The target is an IraD/Gp25-like domain-containing protein from Gammaproteobacteria.

Target sequence: MMLRESGRKIGSEIQSIEQSIADILTTPLGSRLMRRDYGSILPNLIDQPMNDALRLIIFSAVYSSILRWETRITIQRIQFAEFKKGAIVLEFDASLSSTNQPLNLNVPLQMGAIV

Starting nanobody, numbered sequentially along the chain: EVQLVESGGGVVQPGGSLRLSCAASGFTFSDYNMHWVRQAPGKGPEWVSSIFGGGDASLYADSVKGRFTISRDNSKNTLYLQMNSLRPEDTALYYCARTDGNTIAFSGNPDYFDYSSQGTLVTVSS

In silico complex, binder last:
Amino acid sequence: MMLRESGRKIGSEIQSIEQSIADILTTPLGSRLMRRDYGSILPNLIDQPMNDALRLIIFSAVYSSILRWETRITIQRIQFAEFKKGAIVLEFDASLSSTNQPLNLNVPLQMGAIV
Amino acid sequence: EVQLVESGGGVVQPGGSLRLSCAASGFTFSDYNMHWVRQAPGKGPEWVSSIFGGGDASLYADSVKGRFTISRDNSKNTLYLQMNSLRPEDTALYYCARTDGNTIAFSGNPDYFDYSSQGTLVTVSS
């Protein structure tokens, strides 16, 4: 479905990218029948003790999954705007791969229980 | 006053090693993540490596992985970069930079860092 000029393309490409990132990060690997490698390990990490080692694993998982599945951007910086058990808010500085236009993205994640 | 002062640059032959130091003052060093960034002549800044405030977790650019080791000594407020197996393409001005503990950068863009040092020149030539 395509929206028209005044209400067309609701939201910017930025909103589309933010939605895609949230989908990637909150989709457990293997949970999609047609794309079992889609998603990230992040849903499996959120009930671990919050320390520097976990923060690194989360940064690596976030970077790796976005690099693979959201190719419209290049990540320049990741910041935890909120980092607590069950609730993560990520801020990204990035650039559009096509134009090098700088972007600032804000992605709140509600990490549901696996069970 | 926040200060970052680096040292240890110089001229080496390919395959050689250097150890860079970055002395920090004016802030609680262990609260900040630290980074090494380099800028080759005529090129833009390139992220090299990062280390978290606790010292046990670090990240490396693919171009230096396996050859460079970032470390920190929080009791001495000092950041280090051990550079081994140096290549001519490692020739650059190397500087250290900081971010707060909830932020990590994968870019040499100076706008991503609170403070950066002036830089020390590393030249690798035969």

All structures and effects of sequence changes described here are inferred from computer predictions rather than measured.

## Mutant 1: D100E+N102W

D100E+N102W is evaluated for its effect on binding, and the prediction is favorable. Both swaps lie in CDR3, the nanobody's third binding loop. N102 touches only target F80, with which it shares a backbone hydrogen bond. W102 keeps that bond and spreads its large ring against target M50, R55, I58, F59, F80 and F83. Burying this mostly hydrophobic patch is the likely benefit, since neither D100 nor E100 makes a steady contact, although the pair alone cannot prove it. In the binder's second loop, CDR2, G55 and A57 also gain contacts with target D52. This mutant becomes the parent sequence.

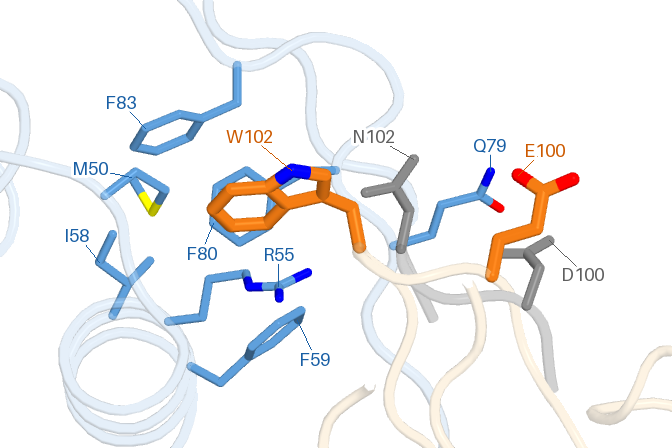
D100E+N102W is shown with old side chains in gray, new ones in orange, and target M50, R55, I58, F59, Q79, F80 and F83 in blue. Only one of the repeated predictions is pictured each time, with dashes for its possible hydrogen bonds; a bond that most other predictions lack is treated as absent in the text.

## Mutant 2: I104V+F106I

The thing to know about I104V+F106I is that it is predicted to weaken the interaction greatly. V104, like the isoleucine it replaces, touches target F59 and bonds to the backbone of I78. I106 retains target Y63 and the backbone bond to Q76, but trades contact with I78 for F59 and Q76. The smaller side chains may fill the surface less well, though the contacts do not show which swap costs more. Neither is kept.

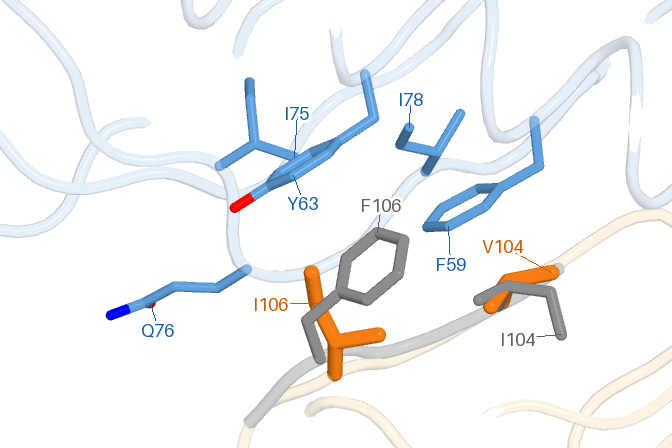
I104V+F106I is shown beside target F59, Y63, I75, Q76 and I78.

## Mutant 3: W102D+A105N

The W102D+A105N mutant is expected to bind far less tightly than the parent sequence. D102 forms a salt bridge with target R55 and still holds F80, but gives up M50, I58, F59 and F83. N105 only grazes target Q76 and R77, whereas alanine rests against R77. Binder T103 and S107 gain hydrogen bonds as G54 and G55 lose theirs. The new polar contacts apparently cannot repay the lost hydrophobic packing, and the parent sequence stands.

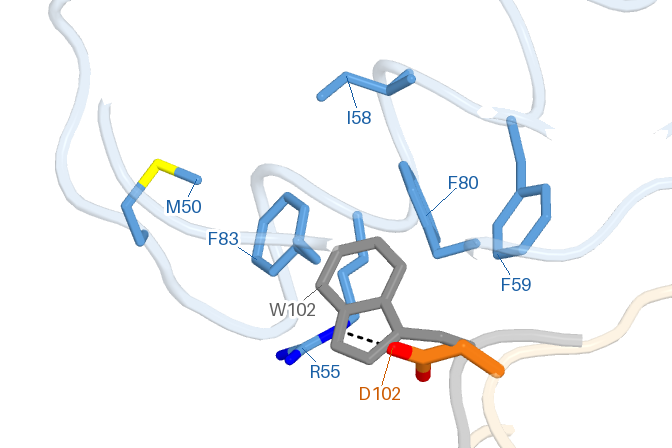
W102D is shown among target M50, R55, I58, F59, F80 and F83.

## Mutant 4: I104P

For I104P, the computed effect on binding is strongly unfavorable. In the parent sequence, I104 lies against target F59 and pairs its backbone with I78, part of a target strand. The mutant cannot be placed reliably, so its contacts are unknown. Proline lacks an amide hydrogen and restricts the backbone, either of which could disrupt such pairing. I104 stays.

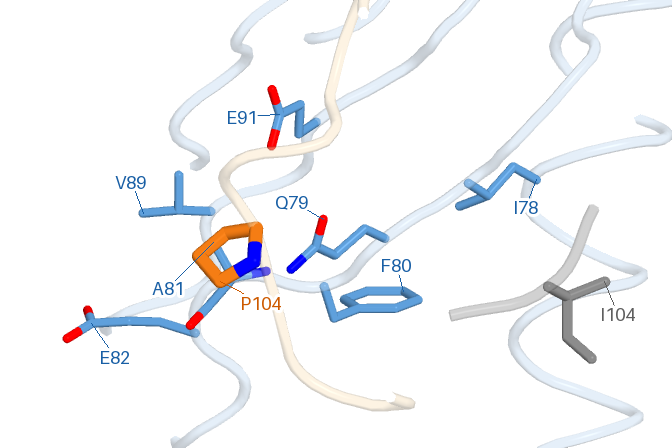
I104P is overlaid on the parent's pose, near target I78, Q79, F80, A81, E82, V89 and E91.

## Mutant 5: D56N+A57I

The main point about D56N+A57I is that it sharply weakens the modelled interaction. Binder D56 sits close to target D52, so removing its negative charge might seem helpful. Yet D56 also makes a backbone hydrogen bond to that residue, while N56 has no steady contact. I57 keeps alanine's contact with target L56 but not with D52, from which binder F52 and G55 also disengage. Disturbing the fit of CDR2 may outweigh any relief of repulsion. Both swaps are dropped.

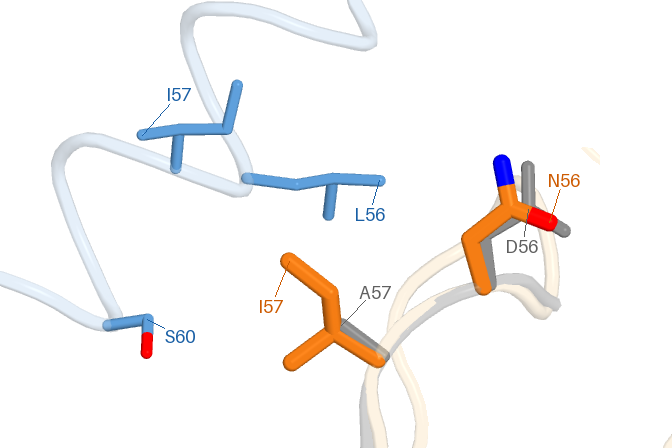
D56N+A57I is shown near target L56, I57 and S60, with the old binder overlaid on the new pose.

## Mutant 6: W102R+F106I

By prediction, W102R+F106I may well bind much less tightly than the parent sequence. R102 preserves the backbone bond to target F80 but leaves the hydrophobic patch for Q79. I106 keeps target Y63 and the bond to Q76 while losing I78, and CDR2 sheds contacts with target D52 and R55. Two aromatic rings disappear together, so the loss cannot be apportioned between them. The parent sequence is unchanged.

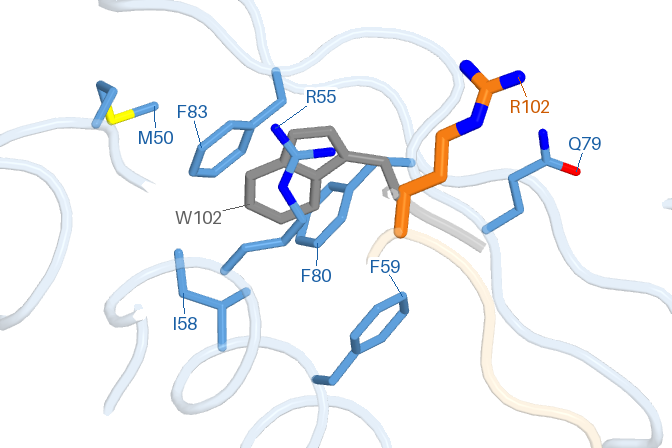
W102R is shown with target M50, R55, I58, F59, Q79, F80 and F83.

## Mutant 7: G53R

G53R is assessed for binding, and the prediction is very unfavorable. G53 only brushes target D52, whereas arginine forms a salt bridge with it and leans on target L56. However, binder F52 loses target D52 and R55, and binder G54 loses its backbone hydrogen bond. Despite some new contacts elsewhere, the long side chain seems to displace the loop. A salt bridge has to be weighed against what its neighbors give up, and G53 is retained.

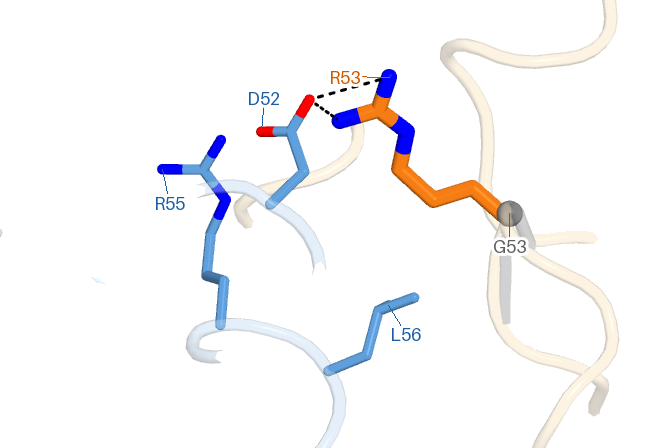
G53R is shown beside target D52, R55 and L56, with the old binder overlaid on the new pose.

## Mutant 8: W102N

What matters about W102N is that it greatly weakens the predicted interaction. Asparagine keeps the backbone bond to target F80 but none of tryptophan's packing, and binder F52 and G54 lose their hold on target D52. Because this swap restores the starting residue while leaving E100 in place, it separates the two changes in mutant 1. E100 cannot sustain the gain by itself, which points to W102 as its source. The tryptophan stays.

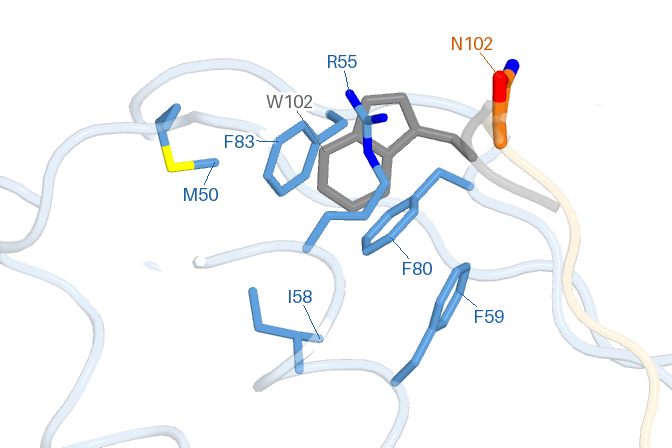
W102N is shown against target M50, R55, I58, F59, F80 and F83.

## Mutant 9: A105S

Taken alone, A105S is predicted to bind more tightly than the parent sequence. Serine preserves alanine's contact with target R77 and adds a hydrogen bond to the backbone of target Q76. Binder S107 also gains a backbone bond to Q76. The small hydroxyl group probably secures CDR3 along the target strand without crowding it. A105S joins D100E+N102W in the new parent sequence.

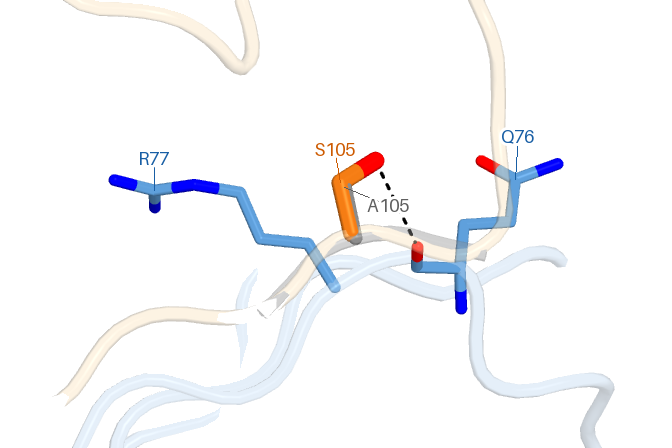
A105S is shown next to target Q76 and R77.

## Mutant 10: A57W+S58L

When A57W+S58L is evaluated for binding, the computed call is unfavorable. A57 touches target D52 and L56, while W57 reaches across L56, F59, S60 and Y63. Binder position 58 goes from a glancing touch on target L56 to no steady contact. Meanwhile binder F52, G54 and G55 all lose contacts with target D52. The added hydrophobic surface seems not to compensate for loosening this anchor, and the pair is set aside.

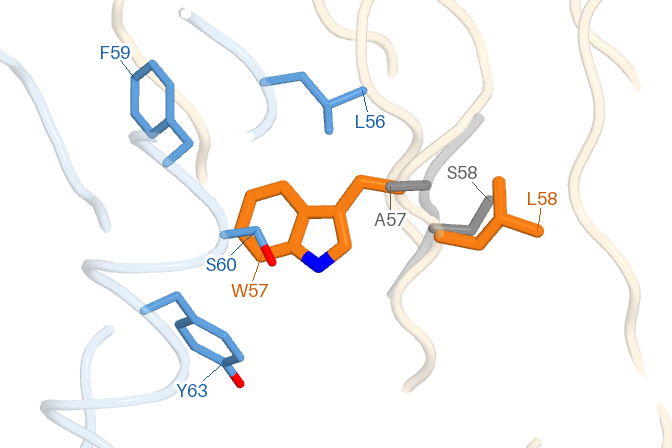
A57W+S58L is shown near target L56, F59, S60 and Y63, with the old binder overlaid on the new pose.

## Mutant 11: W102L+F106N

The thing to know about W102L+F106N is that it is expected to weaken the interaction severely. In the parent sequence, W102 covers the patch around target F80, and F106 meets target Y63 and I78. No dependable pose emerges for the mutant, so there are no new contacts to compare. Shrinking one aromatic residue and making the other polar plausibly removes support at both ends of the paired segment. Neither swap carries forward.

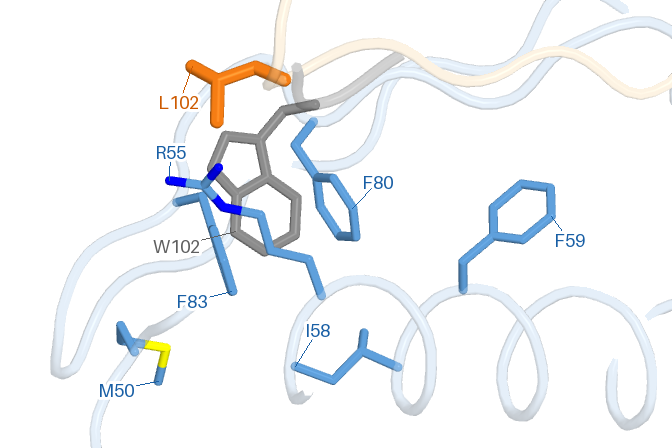
W102L is shown with target M50, R55, I58, F59, F80 and F83.

## Mutant 12: W102D

On its own, W102D is modelled as binding far less tightly than the parent sequence. Aspartate retains only the backbone bond to target F80, without the salt bridge seen in mutant 3. Binder G54, G55 and A57 also lose target D52. This swap is thus costly even without A105N, probably because a short, charged side chain cannot cover a broad nonpolar patch. W102 is kept.

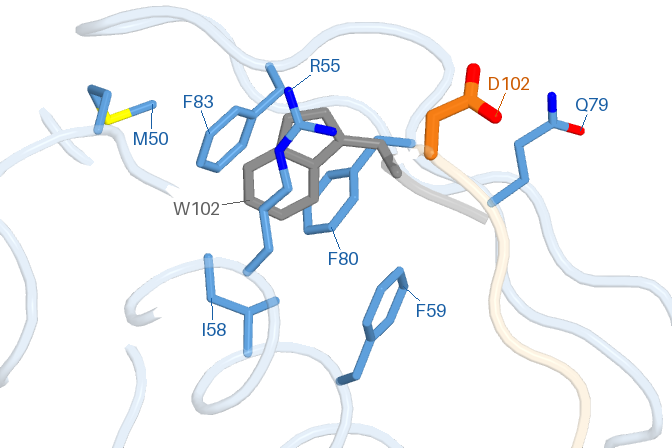
W102D is shown beside target M50, R55, I58, F59, Q79, F80 and F83.

## Mutant 13: F106P

F106P is examined for its effect on binding, and the prediction is strongly unfavorable. Proline still touches target Y63 and picks up L67 and I75, but loses I78 and the backbone hydrogen bond to Q76. The change extends to CDR2, where binder F52 parts from target D52, R55 and L56. As at position 104, proline appears poorly suited to a segment that binds through its backbone. The parent sequence stands.

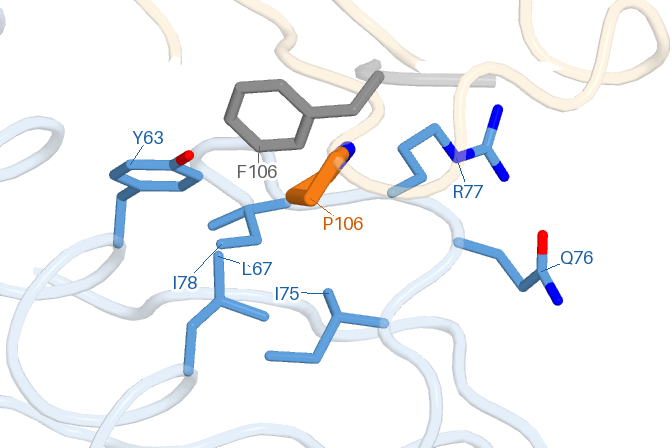
F106P is shown among target Y63, L67, I75, Q76, R77 and I78.

## Mutant 14: W102D+Y112S

The key point about W102D+Y112S is that it greatly weakens the computed interaction. Y112, farther along CDR3, normally lies against target Q76, R77 and D93 and forms hydrogen bonds with Q76 and R77. The mutant's placement is too uncertain to reveal what either new residue does. Since W102D alone already causes a large loss, this result says little about Y112S. Both swaps are discarded.

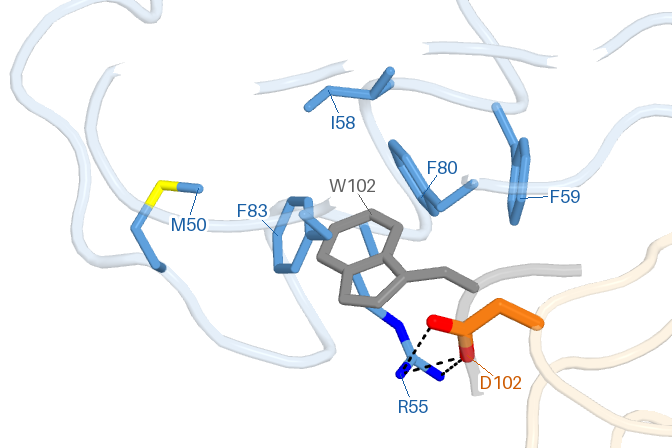
W102D is shown near target M50, R55, I58, F59, F80 and F83.

## Mutant 15: I104Y

Taken alone, I104Y is expected to bind much less tightly than the parent sequence. Tyrosine keeps the contact with target F59 and the backbone bond to I78, and also reaches F80. However, binder F52 and W102 both lose target F59, and S105 loses its bond to target Q76. The larger ring probably crowds a surface that several binder residues share. Isoleucine is retained.

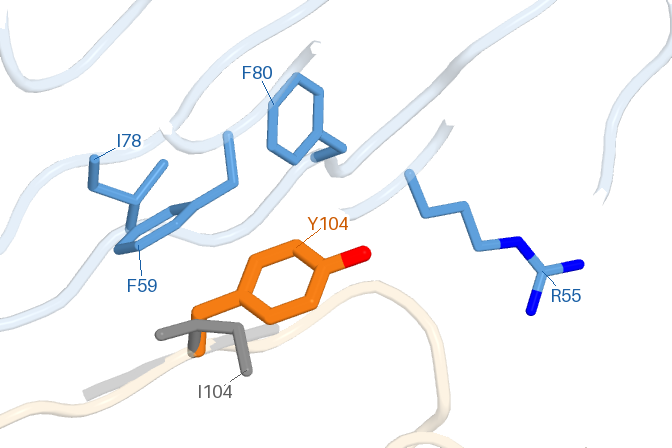
I104Y is shown with target R55, F59, I78 and F80.

## Mutant 16: G101L+Y112V

For G101L+Y112V, the predicted effect on binding is highly unfavorable. G101 makes a backbone hydrogen bond to target R55, which L101 replaces with simple packing. V112 still touches target R77 but loses Q76, D93 and tyrosine's hydrogen bonds. Binder F106 also slips off target I78. Each swap removes polar interactions, so either or both could be responsible, and neither is adopted.

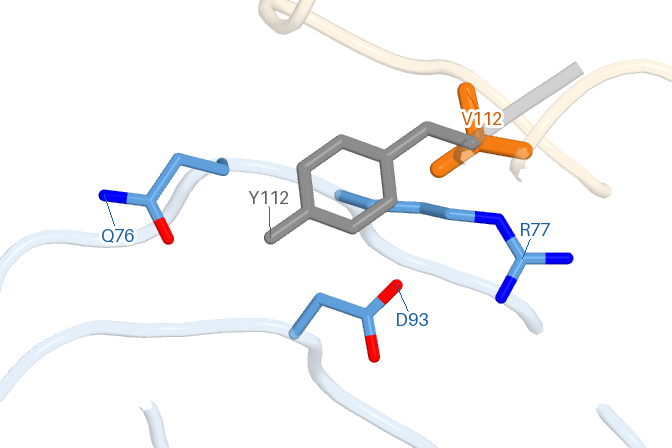
Y112V is shown beside target Q76, R77 and D93.

## Mutant 17: G53P+Y112L

What to note about G53P+Y112L is that it weakens the modelled interaction. P53 only skims target D52 and R55, much as glycine skims D52. L112 keeps target R77 and D93, including the backbone bond to R77, but loses both packing and hydrogen bonding with Q76. Leucine preserves more of tyrosine's role than valine does, which may explain the milder loss than in mutant 16, although the accompanying swaps differ. The parent sequence is unchanged.

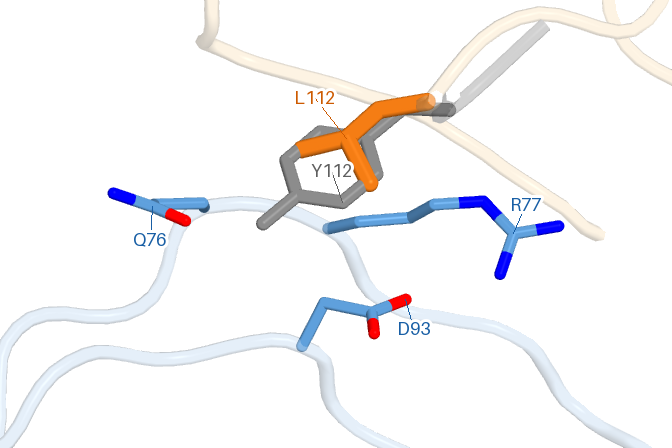
Y112L is shown against target Q76, R77 and D93.

## Mutant 18: W102L

By itself, W102L is predicted to bind far less tightly than the parent sequence. Leucine keeps the backbone bond to target F80, but of the residues that tryptophan covers it reaches only R55. Binder F52, G54 and G55 again lose target D52. Hydrophobic character alone therefore seems insufficient here without the breadth of the indole ring. The swap is not kept.

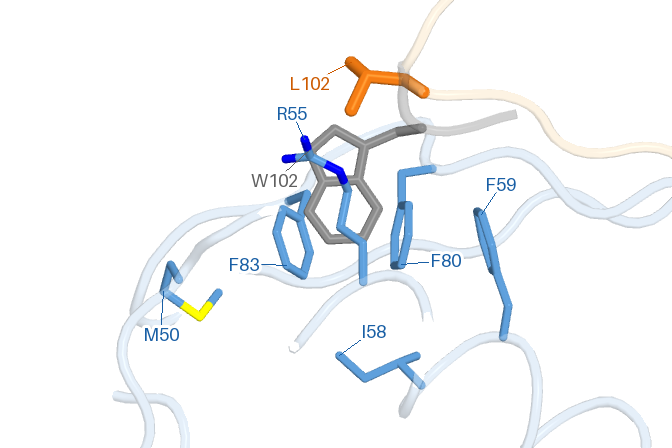
W102L is shown among target M50, R55, I58, F59, F80 and F83.

## What this target wants from a binder

The best design is mutant 9, which carries D100E+N102W+A105S. It is predicted to bind far better than the starting nanobody, and its interface is modelled with confidence.

Final sequence: EVQLVESGGGVVQPGGSLRLSCAASGFTFSDYNMHWVRQAPGKGPEWVSSIFGGGDASLYADSVKGRFTISRDNSKNTLYLQMNSLRPEDTALYYCARTEGWTISFSGNPDYFDYSSQGTLVTVSS

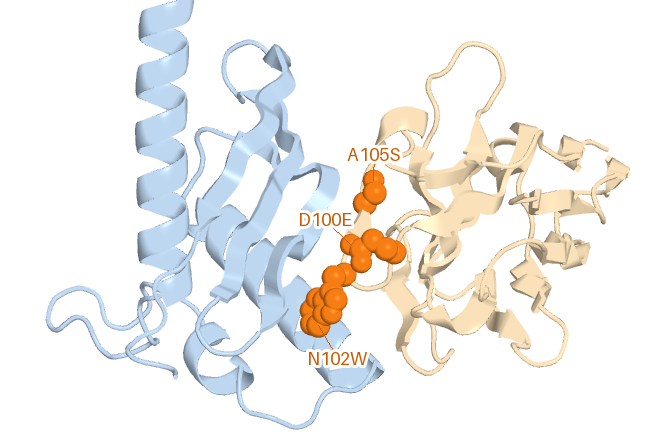
The whole final complex is shown with the target in pale blue, the binder in pale orange, and side chains that differ from the start as orange spheres.

The predictions favor a CDR3 that runs along the target strand, pairing the backbones of binder positions 102, 104 and 106 with target F80, I78 and Q76. The clearest preference is for tryptophan at 102, where asparagine, aspartate and leucine each fall far short. Position 104 favors isoleucine, a medium-sized hydrophobic residue, over bulky tyrosine, and position 105 favors serine, small and able to hydrogen bond, over alanine. Aromatic residues also appear preferable at 106, against target Y63 and I78, and at 112, against target Q76, R77 and D93, though that evidence comes mostly from paired swaps.

In CDR2, the predictions favor keeping F52 against the target helix and a compact G53 to A57 segment whose backbone can hydrogen bond to target D52. They argue against proline at 104 or 106, smaller side chains at 102, and bulky CDR2 swaps that gain local contacts while giving up the hold on target D52.